Scientist: The starting design is an antibody Fv directed at a sulfurtransferase.

The target sequence is: MAIEANGKTFETDEEGYLVNLSEWEPAVAEVMAKEDDLELTDEHWDIINFLREYYEEYQIAPAVRVLTKAVGKKLGKEKGNSKYLYALFPYGPGKQACRFAGLPKPTGCI

The starting Fv is: VH: EVQLLESGGGLVQPGGSLRLSCAASGFTFSSYDMAWVRQAPGKGLEWVSLLWDDGSLAYYADSVKGRFTISRDNSKNTLFLQMNRLRVEDTAVYFCVRIHDASLYVIDLWGRGTLVTVSS VL: DIQMTQSPSTLSASVGDRVTMTCRASQTIHKFLAWYQQKPGKAPKLLIYQASTLQSGIPSRFSGSGSGTEFTLTISSLQPDDVATYYCQQDFDSSTFGLGTKVEIK

Predicted starting complex, target first:
């Protein structure tokens, strides 16, 4: 499977995750979002950027609870819940957000 | 053994104050969000307050906002609930609870509860 | 707030019966649902979380199913030890509990 972004071809698995995570660039996230009928806003990018920083530091995708608490700290406690994250990532904030961020399929997310 | 032990309940007059304590043992207390849930006699379960593992953010039920303060001391494995300006409708068994480490609100460990009776 | 409606409020069954009770959410909560058992005079105990995941130490006769707005707790063969009130809880947005289903032996 593959996607096209910036004139490049990026290999994906059958679930749409990047095979070569080091190849990720922001245009990949925009293409993946468009395939899901989403337009990425600043709020989406806040989440994607947190995920990429977390993965750079710990080399594992954060659990959904870790992500949710980080959102609560940054944006306020009324946004630190699953309802807010599902509004941004309707197909699953763990799965969808990790895919857009070029992280591996989440194993620590529930 | 993994357990939560509440103390500090009792009889108090309306307008009075109580401080509940919850001693945790058998697990890494500082890794868990903790909360208080209450149950009035013969009634269902009601959230009171929740406090994150590092103490940085607290949630309160609207019925207790401004009157109750949740806190924790991770060095002593203890959760607290300061209850001020108590009302008759605060009468309940108060449970100290531990939040499942994969969720925001799922409770995987309950204390045995401490009874608070507010009566004139 | 998301309203949780449990039915029936009281359920009577015989030992060995398959018992089913339901919990309905006023809006989708996906799979963010937990079930608790509370026996008289005791603290509640977690049975199931994420709609269908059985908590460690809970007998396999308990199972949960559903997603979205409709959820079911099933006891495959009712035992005397299962006499209790069962509460559902949504974990999606500012958590709320249902009012409970009381299970009795005929």
């Amino acid at each position: 499977m593959a996607i096209e972004a910036n004139g490049k071809t990026f290999e994906t698995d059958e679930e749409g995750y990047l095979v070569n995570l080091s190849e990720w660039e922001p245009a990949v996230a925009e293409v993946m979002a468009k395939e899901d009928d989403l337009e990425l806003t600043d709020e989406h990018w806040d989440i994607i950027n947190f995920l990429r920083e977390y993965y750079e530091e710990y080399q594992i995708a954060p659990a959904v609870r870790v992500l949710t608490k980080a959102v609560g700290k940054k944006l306020g406690k009324e946004k630190g819940n699953s309802k807010y994250l599902y509004a941004l990532f309707p197909y699953g904030p763990g799965k969808q957000a990790c895919r857009f961020a070029g992280l591996p399929k989440p194993t620590g997310c529930i | 053994e993994v357990q939560l032990l509440e103390s500090g309940g009792g009889l108090v007059q309306p307008g009075g104050s109580l401080r509940l304590s919850c001693a945790a043992s058998g697990f890494t207390f500082s890794s868990y969000d903790m909360a208080w849930v209450r149950q009035a006699p013969g009634k269902g379960l009601e959230w009171v307050s929740l406090l994150w593992d590092d103490g940085s953010l607290a949630y309160y039920a609207d019925s207790v906002k401004g009157r109750f303060t949740i806190s924790r001391d991770n060095s002593k494995n203890t959760l607290f609930l300061q209850m001020n300006r108590l009302r008759v409708e605060d009468t309940a068994v108060y449970f100290c609870v531990r939040i499942h480490d994969a969720s925001l609100y799922v409770i995987d460990l309950w204390g045995r509860g401490t009874l608070v009776t507010v009566s004139s | 707030d998301i309203q949780m409606t449990q039915s029936p409020s009281t359920l009577s069954a015989s030992v060995g019966d398959r018992v089913t009770m339901t919990c309905r959410a006023s809006q989708t909560i996906h799979k963010f649902l937990a079930w608790y058992q509370q026996k008289p005079g005791k603290a509640p105990k977690l049975l199931i979380y994420q709609a269908s995941t059985l908590q460690s130490g809970i007998p396999s006769r308990f199972s949960g199913s559903g997603s979205g707005t409709e959820f079911t707790l099933t006891i495959s063969s009712l035992q005397p030890d299962d006499v209790a009130t069962y509460y559902c809880q949504q974990d999606f947005d500012s958590s709320t509990f249902g009012l409970g289903t009381k299970v009795e032996i005929k």

How does it sit on the target?

Colleague: All structures and binding effects here are computed predictions, not measurements. Residues are numbered sequentially along each chain.

The heavy chain faces a positively charged helical surface. Heavy Asp33 forms salt bridges with target Arg65 and Lys69, heavy Asp53 with target Lys69, and heavy Asp54 with target Lys73. Heavy Trp52 lies across target Lys69, Gly72 and Lys73, while heavy Leu57, Ala58 and Tyr59 gather around target Lys77. CDR-H3 reaches target Arg65, Thr68 and Asn81. Light His30, Phe32, Phe92 and Asp93 cover a neighbouring patch made of target Ser82, Lys83 and Tyr86.

Scientist: What happens on mutating heavy alanine 102 to serine?

Colleague: The predicted effect is positive, and this variant becomes the baseline. Either residue at this CDR-H3 position only grazes target Arg65, and heavy Asp101 loses its backbone hydrogen bond to that arginine. The contacts don't explain the gain.

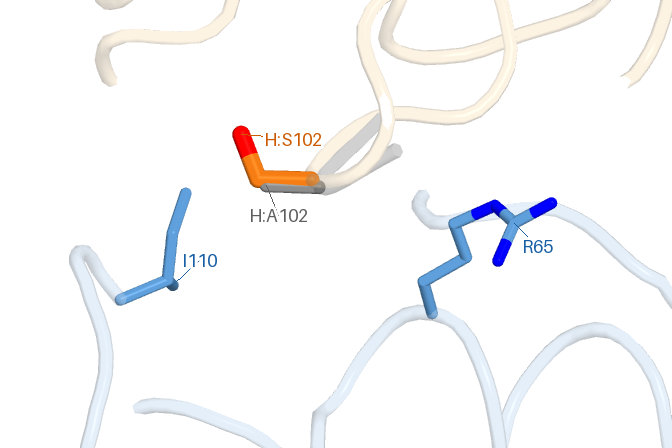
Heavy alanine 102 to serine, with the old side chain gray, the new one orange, and target Arg65 and Ile110 blue. Here and below, any dashes link polar atoms that lie close in one sampled model; a bond that most other predictions lack is treated as absent in the text.

Scientist: What about heavy tyrosine 59 to isoleucine?

Colleague: It is inferior by the score, so tyrosine stays. This CDR-H2 residue rests against target Lys77, whereas isoleucine makes no lasting contact. A shorter, branched side chain probably cannot reach the lysine as the ring does.

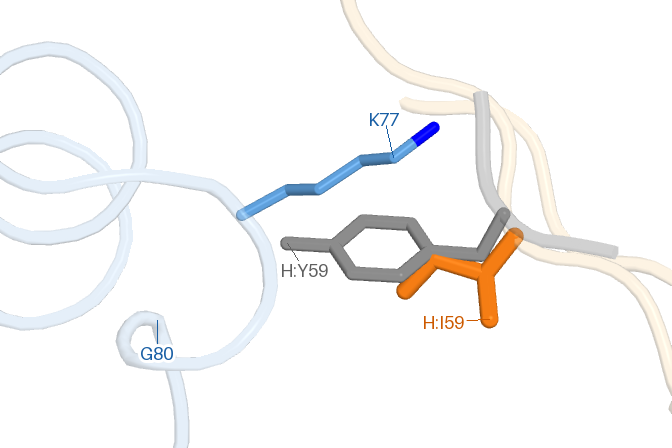
Heavy tyrosine 59 to isoleucine, near target Lys77 and Gly80.

Scientist: And heavy aspartate 33 to arginine?

Colleague: That is predicted to be very harmful and is dropped. The CDR-H1 aspartate pairs with target Arg65 and Lys69, and the variant has no reliable binding pose. Placing a positive charge beside them likely turns attraction into repulsion.

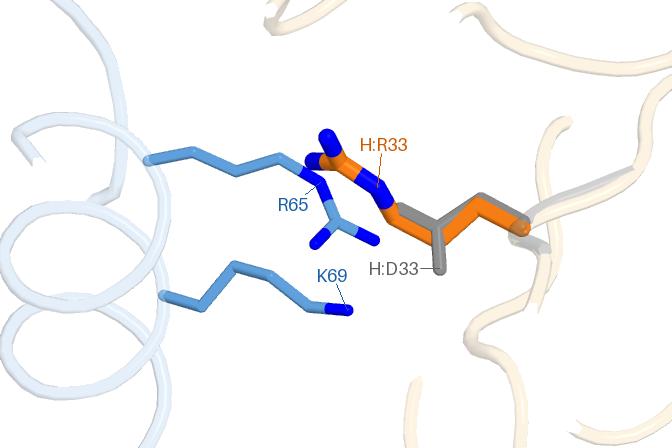
Heavy aspartate 33 to arginine, overlaid on the earlier pose beside target Arg65 and Lys69.

Scientist: How does heavy leucine 104 to phenylalanine fare?

Colleague: The predicted effect is strongly negative, and leucine remains. It sits in CDR-H3 against target Thr68; with phenylalanine, the complex cannot be placed with confidence. Both are hydrophobic, so the ring's size or shape may be the trouble.

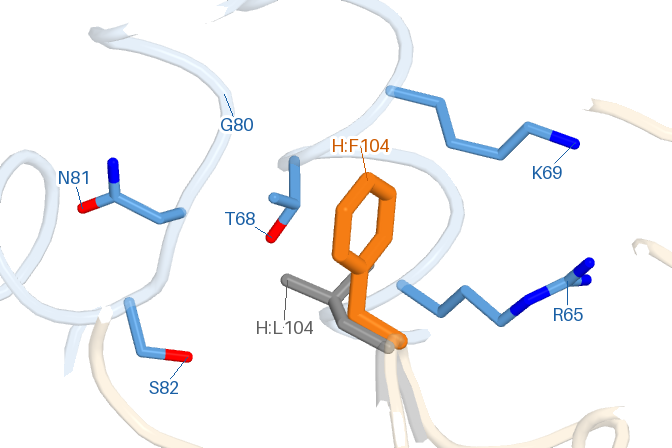
Heavy leucine 104 to phenylalanine, among target residues including Arg65, Thr68 and Asn81.

Scientist: Suppose heavy alanine 58 to leucine comes with light glutamine 50 to methionine, light phenylalanine 92 to tryptophan and light aspartate 93 to lysine?

Colleague: That variant is far inferior by the score, and the baseline stands. Beforehand, heavy Ala58 makes a backbone hydrogen bond to target Lys77, light Gln50 brushes target Ile110, light Phe92 lies against target Ser82, Lys83 and Tyr86, and light Asp93 pairs with target Lys83. Afterwards, no dependable pose emerges. The charge reversal is a plausible culprit, but no mutation is isolated.

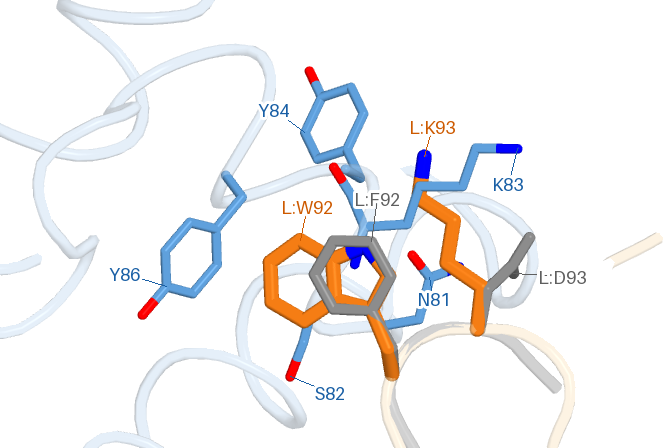
Light phenylalanine 92 to tryptophan and aspartate 93 to lysine, overlaid on the earlier pose near target Ser82, Lys83 and Tyr86.

Scientist: What about heavy alanine 58 to proline, heavy serine 103 to tyrosine, light aspartate 91 to proline and light aspartate 93 to lysine?

Colleague: Together they are predicted to be very harmful, and none is kept. In the baseline, heavy Ala58 and Ser103 make backbone hydrogen bonds to target Lys77 and Arg65 respectively, and light Asp91 skims target Ser82. The variant's placement is uncertain. It repeats the charge reversal opposite target Lys83, although the prolines could also distort their loops.

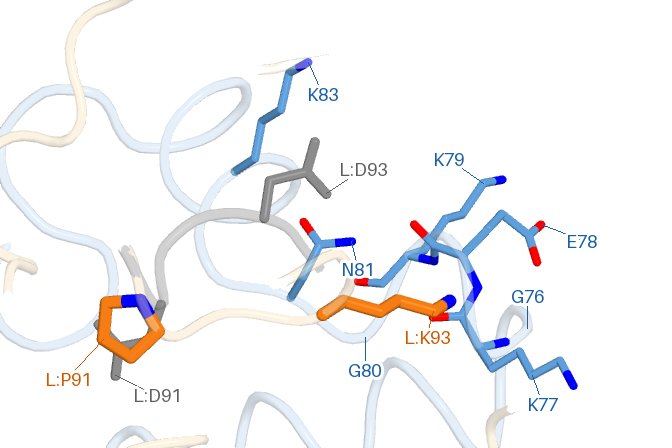
Light aspartate 93 to lysine and aspartate 91 to proline, overlaid on the earlier pose near target Lys77, Asn81 and Lys83.

Scientist: And heavy leucine 57 to valine?

Colleague: It is superior by the score and joins the baseline. Both side chains lean on target Lys77 from CDR-H2. The smaller one evidently suffices, though the contacts don't show why it does better.

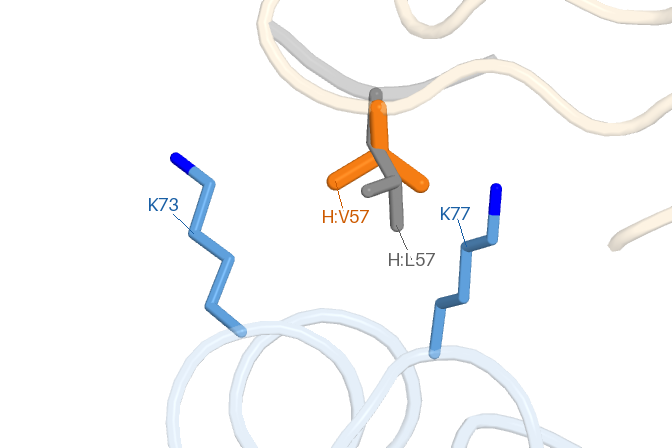
Heavy leucine 57 to valine, beside target Lys73 and Lys77.

Scientist: What does light phenylalanine 32 to histidine do?

Colleague: Its predicted effect is negative, so the baseline is unchanged. The CDR-L1 phenylalanine touches target Ser82 and Tyr86, while histidine touches target Tyr86 and Ile110. The backbone hydrogen bond to target Arg65 also moves from heavy Ser103 to heavy Asp101. These rearrangements may account for the cost.

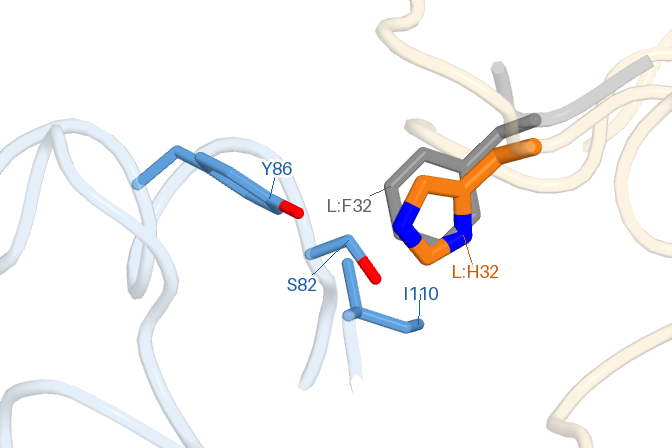
Light phenylalanine 32 to histidine, with target Ser82, Tyr86 and Ile110.

Scientist: How about heavy tryptophan 52 to asparagine?

Colleague: It is far inferior by the score and is discarded. Tryptophan spreads over target Lys69 and Lys73, and asparagine yields no trustworthy pose. Lysines have long hydrocarbon stems, which a small polar side chain probably covers poorly.

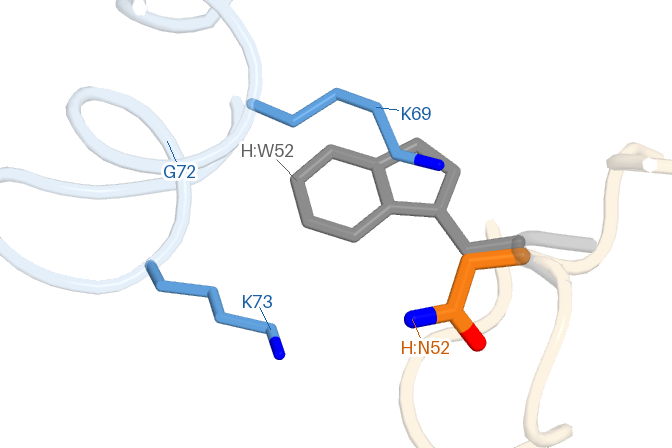
Heavy tryptophan 52 to asparagine, overlaid on the earlier pose by target Lys69, Gly72 and Lys73.

Scientist: What comes of combining heavy tyrosine 59 to asparagine, heavy aspartate 101 to glycine, heavy serine 102 to valine and light phenylalanine 92 to isoleucine?

Colleague: The predicted effect is strongly negative, and nothing carries forward. In the baseline, heavy Asp101 and Ser102 scarcely meet target Arg65, but heavy Tyr59 engages target Lys77, and light Phe92 both covers its patch and bonds backbone to backbone with target Ser82 and Lys83. The variant has no convincing pose. Losing the rings seems the likeliest cause, though the mutations cannot be separated here.

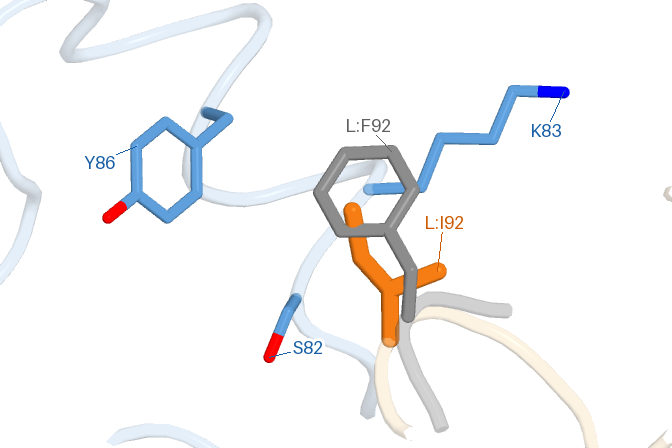
Light phenylalanine 92 to isoleucine, overlaid on the earlier pose with target Ser82, Lys83 and Tyr86.

Scientist: And heavy valine 57 to alanine, heavy serine 103 to glycine, light glutamine 27 to phenylalanine and light histidine 30 to tyrosine?

Colleague: The set is predicted to be harmful and is left out. Heavy Ala57 still touches target Lys77, heavy Gly103 keeps the backbone bond to target Arg65, and light Tyr30 still meets target Tyr86. However, light Gln27's hydrogen bond to target Lys83 disappears, with phenylalanine finding no stable contact, and light Phe92 loses its backbone bonds to target Ser82 and Lys83. Those losses may explain the decline.

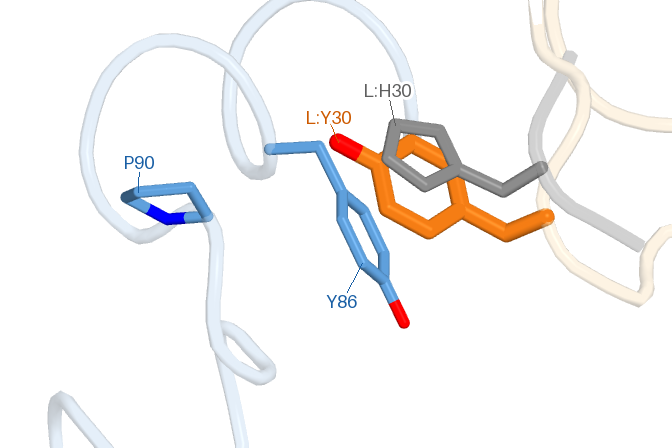
Light histidine 30 to tyrosine, near target Tyr86 and Pro90.

Scientist: What about heavy aspartate 101 to glycine alone?

Colleague: It is predicted to be harmless, about level with the baseline, which stays. Both residues make only glancing contact with target Arg65, suggesting that this acid contributes little despite the nearby positive charge.

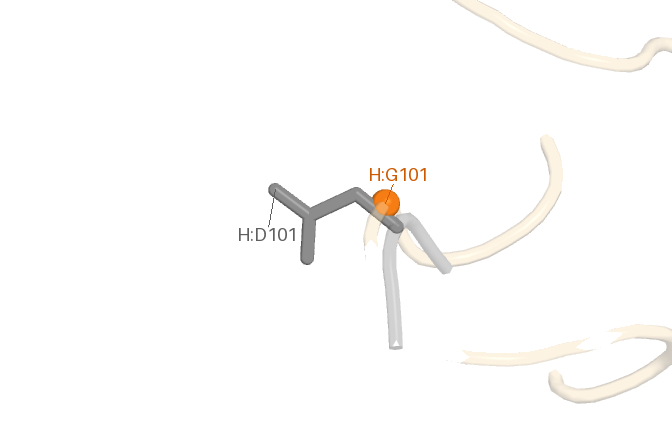
Heavy aspartate 101 to glycine, with no target residue close enough to draw.

Scientist: And heavy tyrosine 59 to glutamine?

Colleague: By the score it is far inferior, so tyrosine is retained. Tyrosine lies against target Lys77 and hydrogen bonds to its backbone; glutamine holds no steady contact. Since isoleucine also falls short, the position seems to need the ring's reach and surface, perhaps with its hydroxyl.

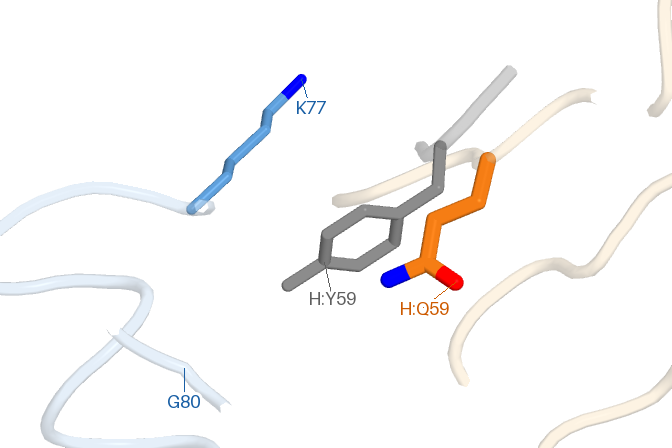
Heavy tyrosine 59 to glutamine, near target Lys77 and Gly80.

Scientist: How does heavy tryptophan 52 to tyrosine fare?

Colleague: It is predicted to be helpful and enters the baseline. Tyrosine preserves the packing against target Lys69 and Lys73, and heavy Val57 now reaches target Lys73 too. A smaller ring may let the loop settle while still covering the lysine stems.

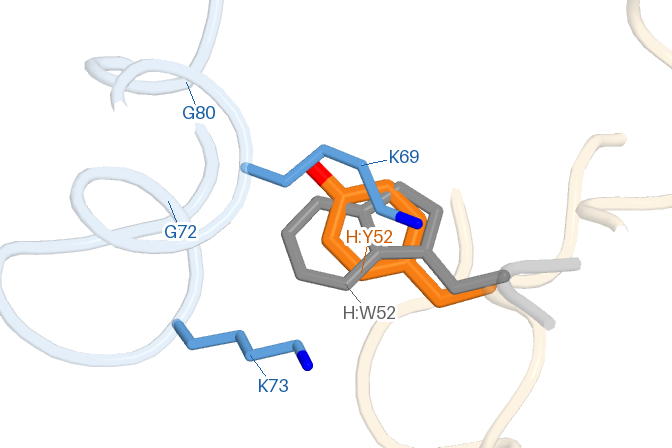
Heavy tryptophan 52 to tyrosine, with target Lys69, Gly72, Lys73 and Gly80.

Scientist: What about heavy isoleucine 107 to alanine, light lysine 31 to glutamine, light phenylalanine 32 to histidine and light aspartate 91 to glutamate?

Colleague: The predicted effect is positive, and all four are adopted. Heavy position 107 makes no lasting contact either way. Light Gln31 now brushes target Tyr86 and Ile110, and light Glu91 grazes target Ser82, where their predecessors had no stable contact. Light His32 keeps target Ser82 and Tyr86 but gives up target Ile110, which phenylalanine touches in the preceding baseline. Light Asp93 regains its salt bridge with target Lys83, while light Gln27 loses its bond to that lysine and heavy Leu104 leaves target Asn81.

Removing a lysine near a positive target may help, but no mutation can take the credit. Histidine alone is unfavorable in an earlier baseline, so its effect may depend on context or be outweighed here.

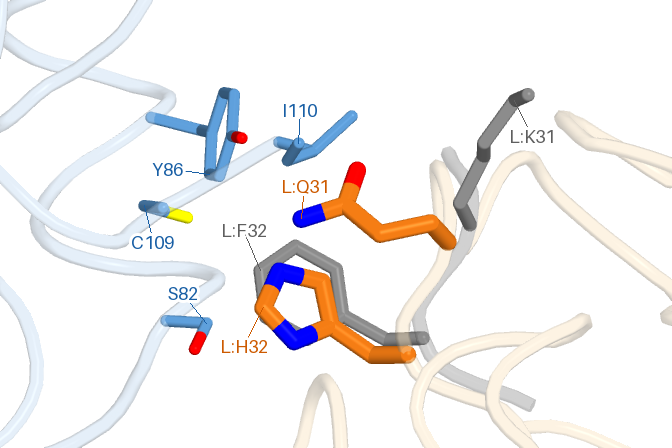
Light phenylalanine 32 to histidine and lysine 31 to glutamine, with target Ser82, Tyr86, Cys109 and Ile110.

Scientist: Suppose the heavy chain takes tyrosine 52 to phenylalanine, aspartate 53 to tyrosine, serine 56 to arginine and alanine 58 to serine?

Colleague: That is predicted to be very harmful, and the baseline holds. Beforehand, heavy Tyr52 covers target Lys69 and Lys73, heavy Asp53 pairs with target Lys69, heavy Ser56 skims target Lys73, and heavy Ala58 bonds to target Lys77. No reliable pose remains. Removing an acid and adding arginine beside these lysines is plausibly costly, though individual effects are unresolved.

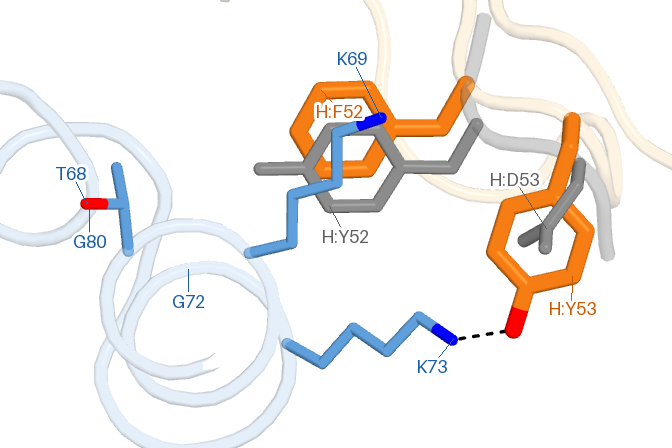
Heavy tyrosine 52 to phenylalanine and aspartate 53 to tyrosine, near target Thr68, Lys69 and Lys73.

Scientist: And heavy tyrosine 52 to asparagine?

Colleague: The predicted effect is strongly negative, so tyrosine stays. The antibody adopts a different pose, with asparagine against target Arg65 instead of target Lys69 and Lys73. This again suggests that a ring here anchors the arrangement.

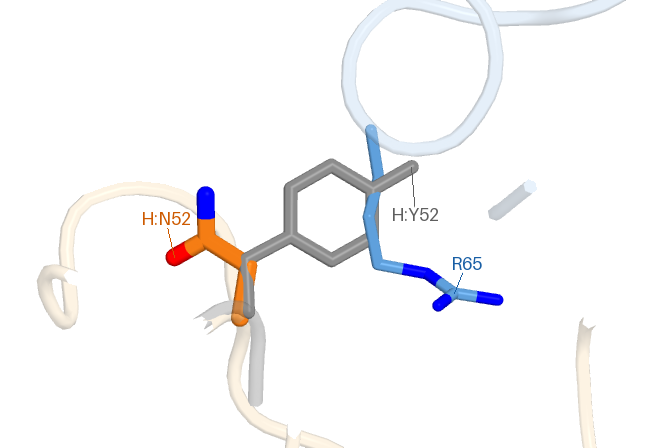
Heavy tyrosine 52 to asparagine near target Arg65, with the old binder overlaid on the new pose.

Scientist: What does heavy aspartate 101 to glutamine do?

Colleague: It is roughly equal by the score and is not adopted. Aspartate hardly touches target Arg65, while the glutamine variant makes a backbone hydrogen bond to it. An added bond need not improve predicted binding.

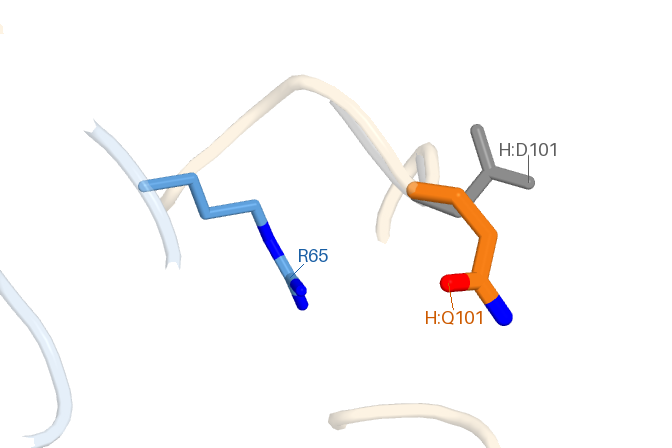
Heavy aspartate 101 to glutamine, beside target Arg65.

Scientist: Which design is best overall?

Colleague: The current baseline, which is far superior to the start by the score and has a confidently predicted interface. It carries heavy Tyr52, Val57, Ser102 and Ala107, with light Gln31, His32 and Glu91.

Its sequence is: VH: EVQLLESGGGLVQPGGSLRLSCAASGFTFSSYDMAWVRQAPGKGLEWVSLLYDDGSVAYYADSVKGRFTISRDNSKNTLFLQMNRLRVEDTAVYFCVRIHDSSLYVADLWGRGTLVTVSS VL: DIQMTQSPSTLSASVGDRVTMTCRASQTIHQHLAWYQQKPGKAPKLLIYQASTLQSGIPSRFSGSGSGTEFTLTISSLQPDDVATYYCQQEFDSSTFGLGTKVEIK

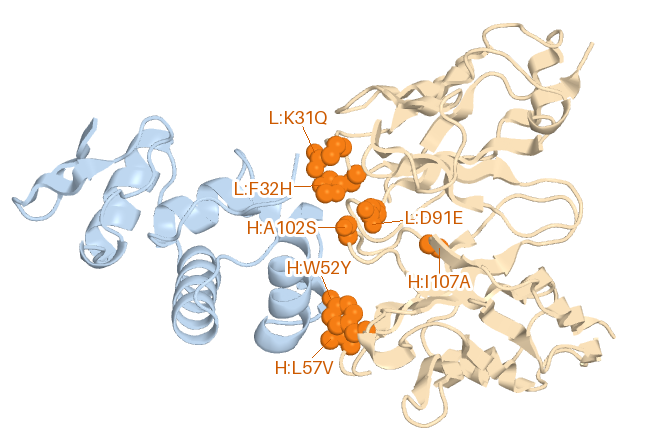
The whole final complex, with the target pale blue, the binder pale orange, and side chains that differ from the start as orange spheres.

Scientist: So what does this target want from a binder?

Colleague: The predictions favor acids for its charged tips and rings for the stems beneath them. Heavy Asp33, Asp53 and Asp54 meet target Arg65, Lys69 and Lys73. Heavy position 52 favors an aromatic residue, tyrosine over tryptophan. Around target Lys77, the preferred arrangement is heavy Tyr59, a compact heavy Val57 and the backbone of heavy Ala58. Against target Thr68, heavy position 104 suits leucine.

On the light chain, the favored design keeps rings at positions 30, 32 and 92 around target Tyr86, the backbone bonds from light Phe92 to target Ser82 and Lys83, and an acid at light position 93. Most of that evidence comes from combined mutations, so it is less certain.

Heavy position 101 tolerates glycine or glutamine. The predictions argue against putting positive residues where acids form salt bridges, giving up the rings at heavy positions 52 and 59, or enlarging heavy Leu104 to phenylalanine.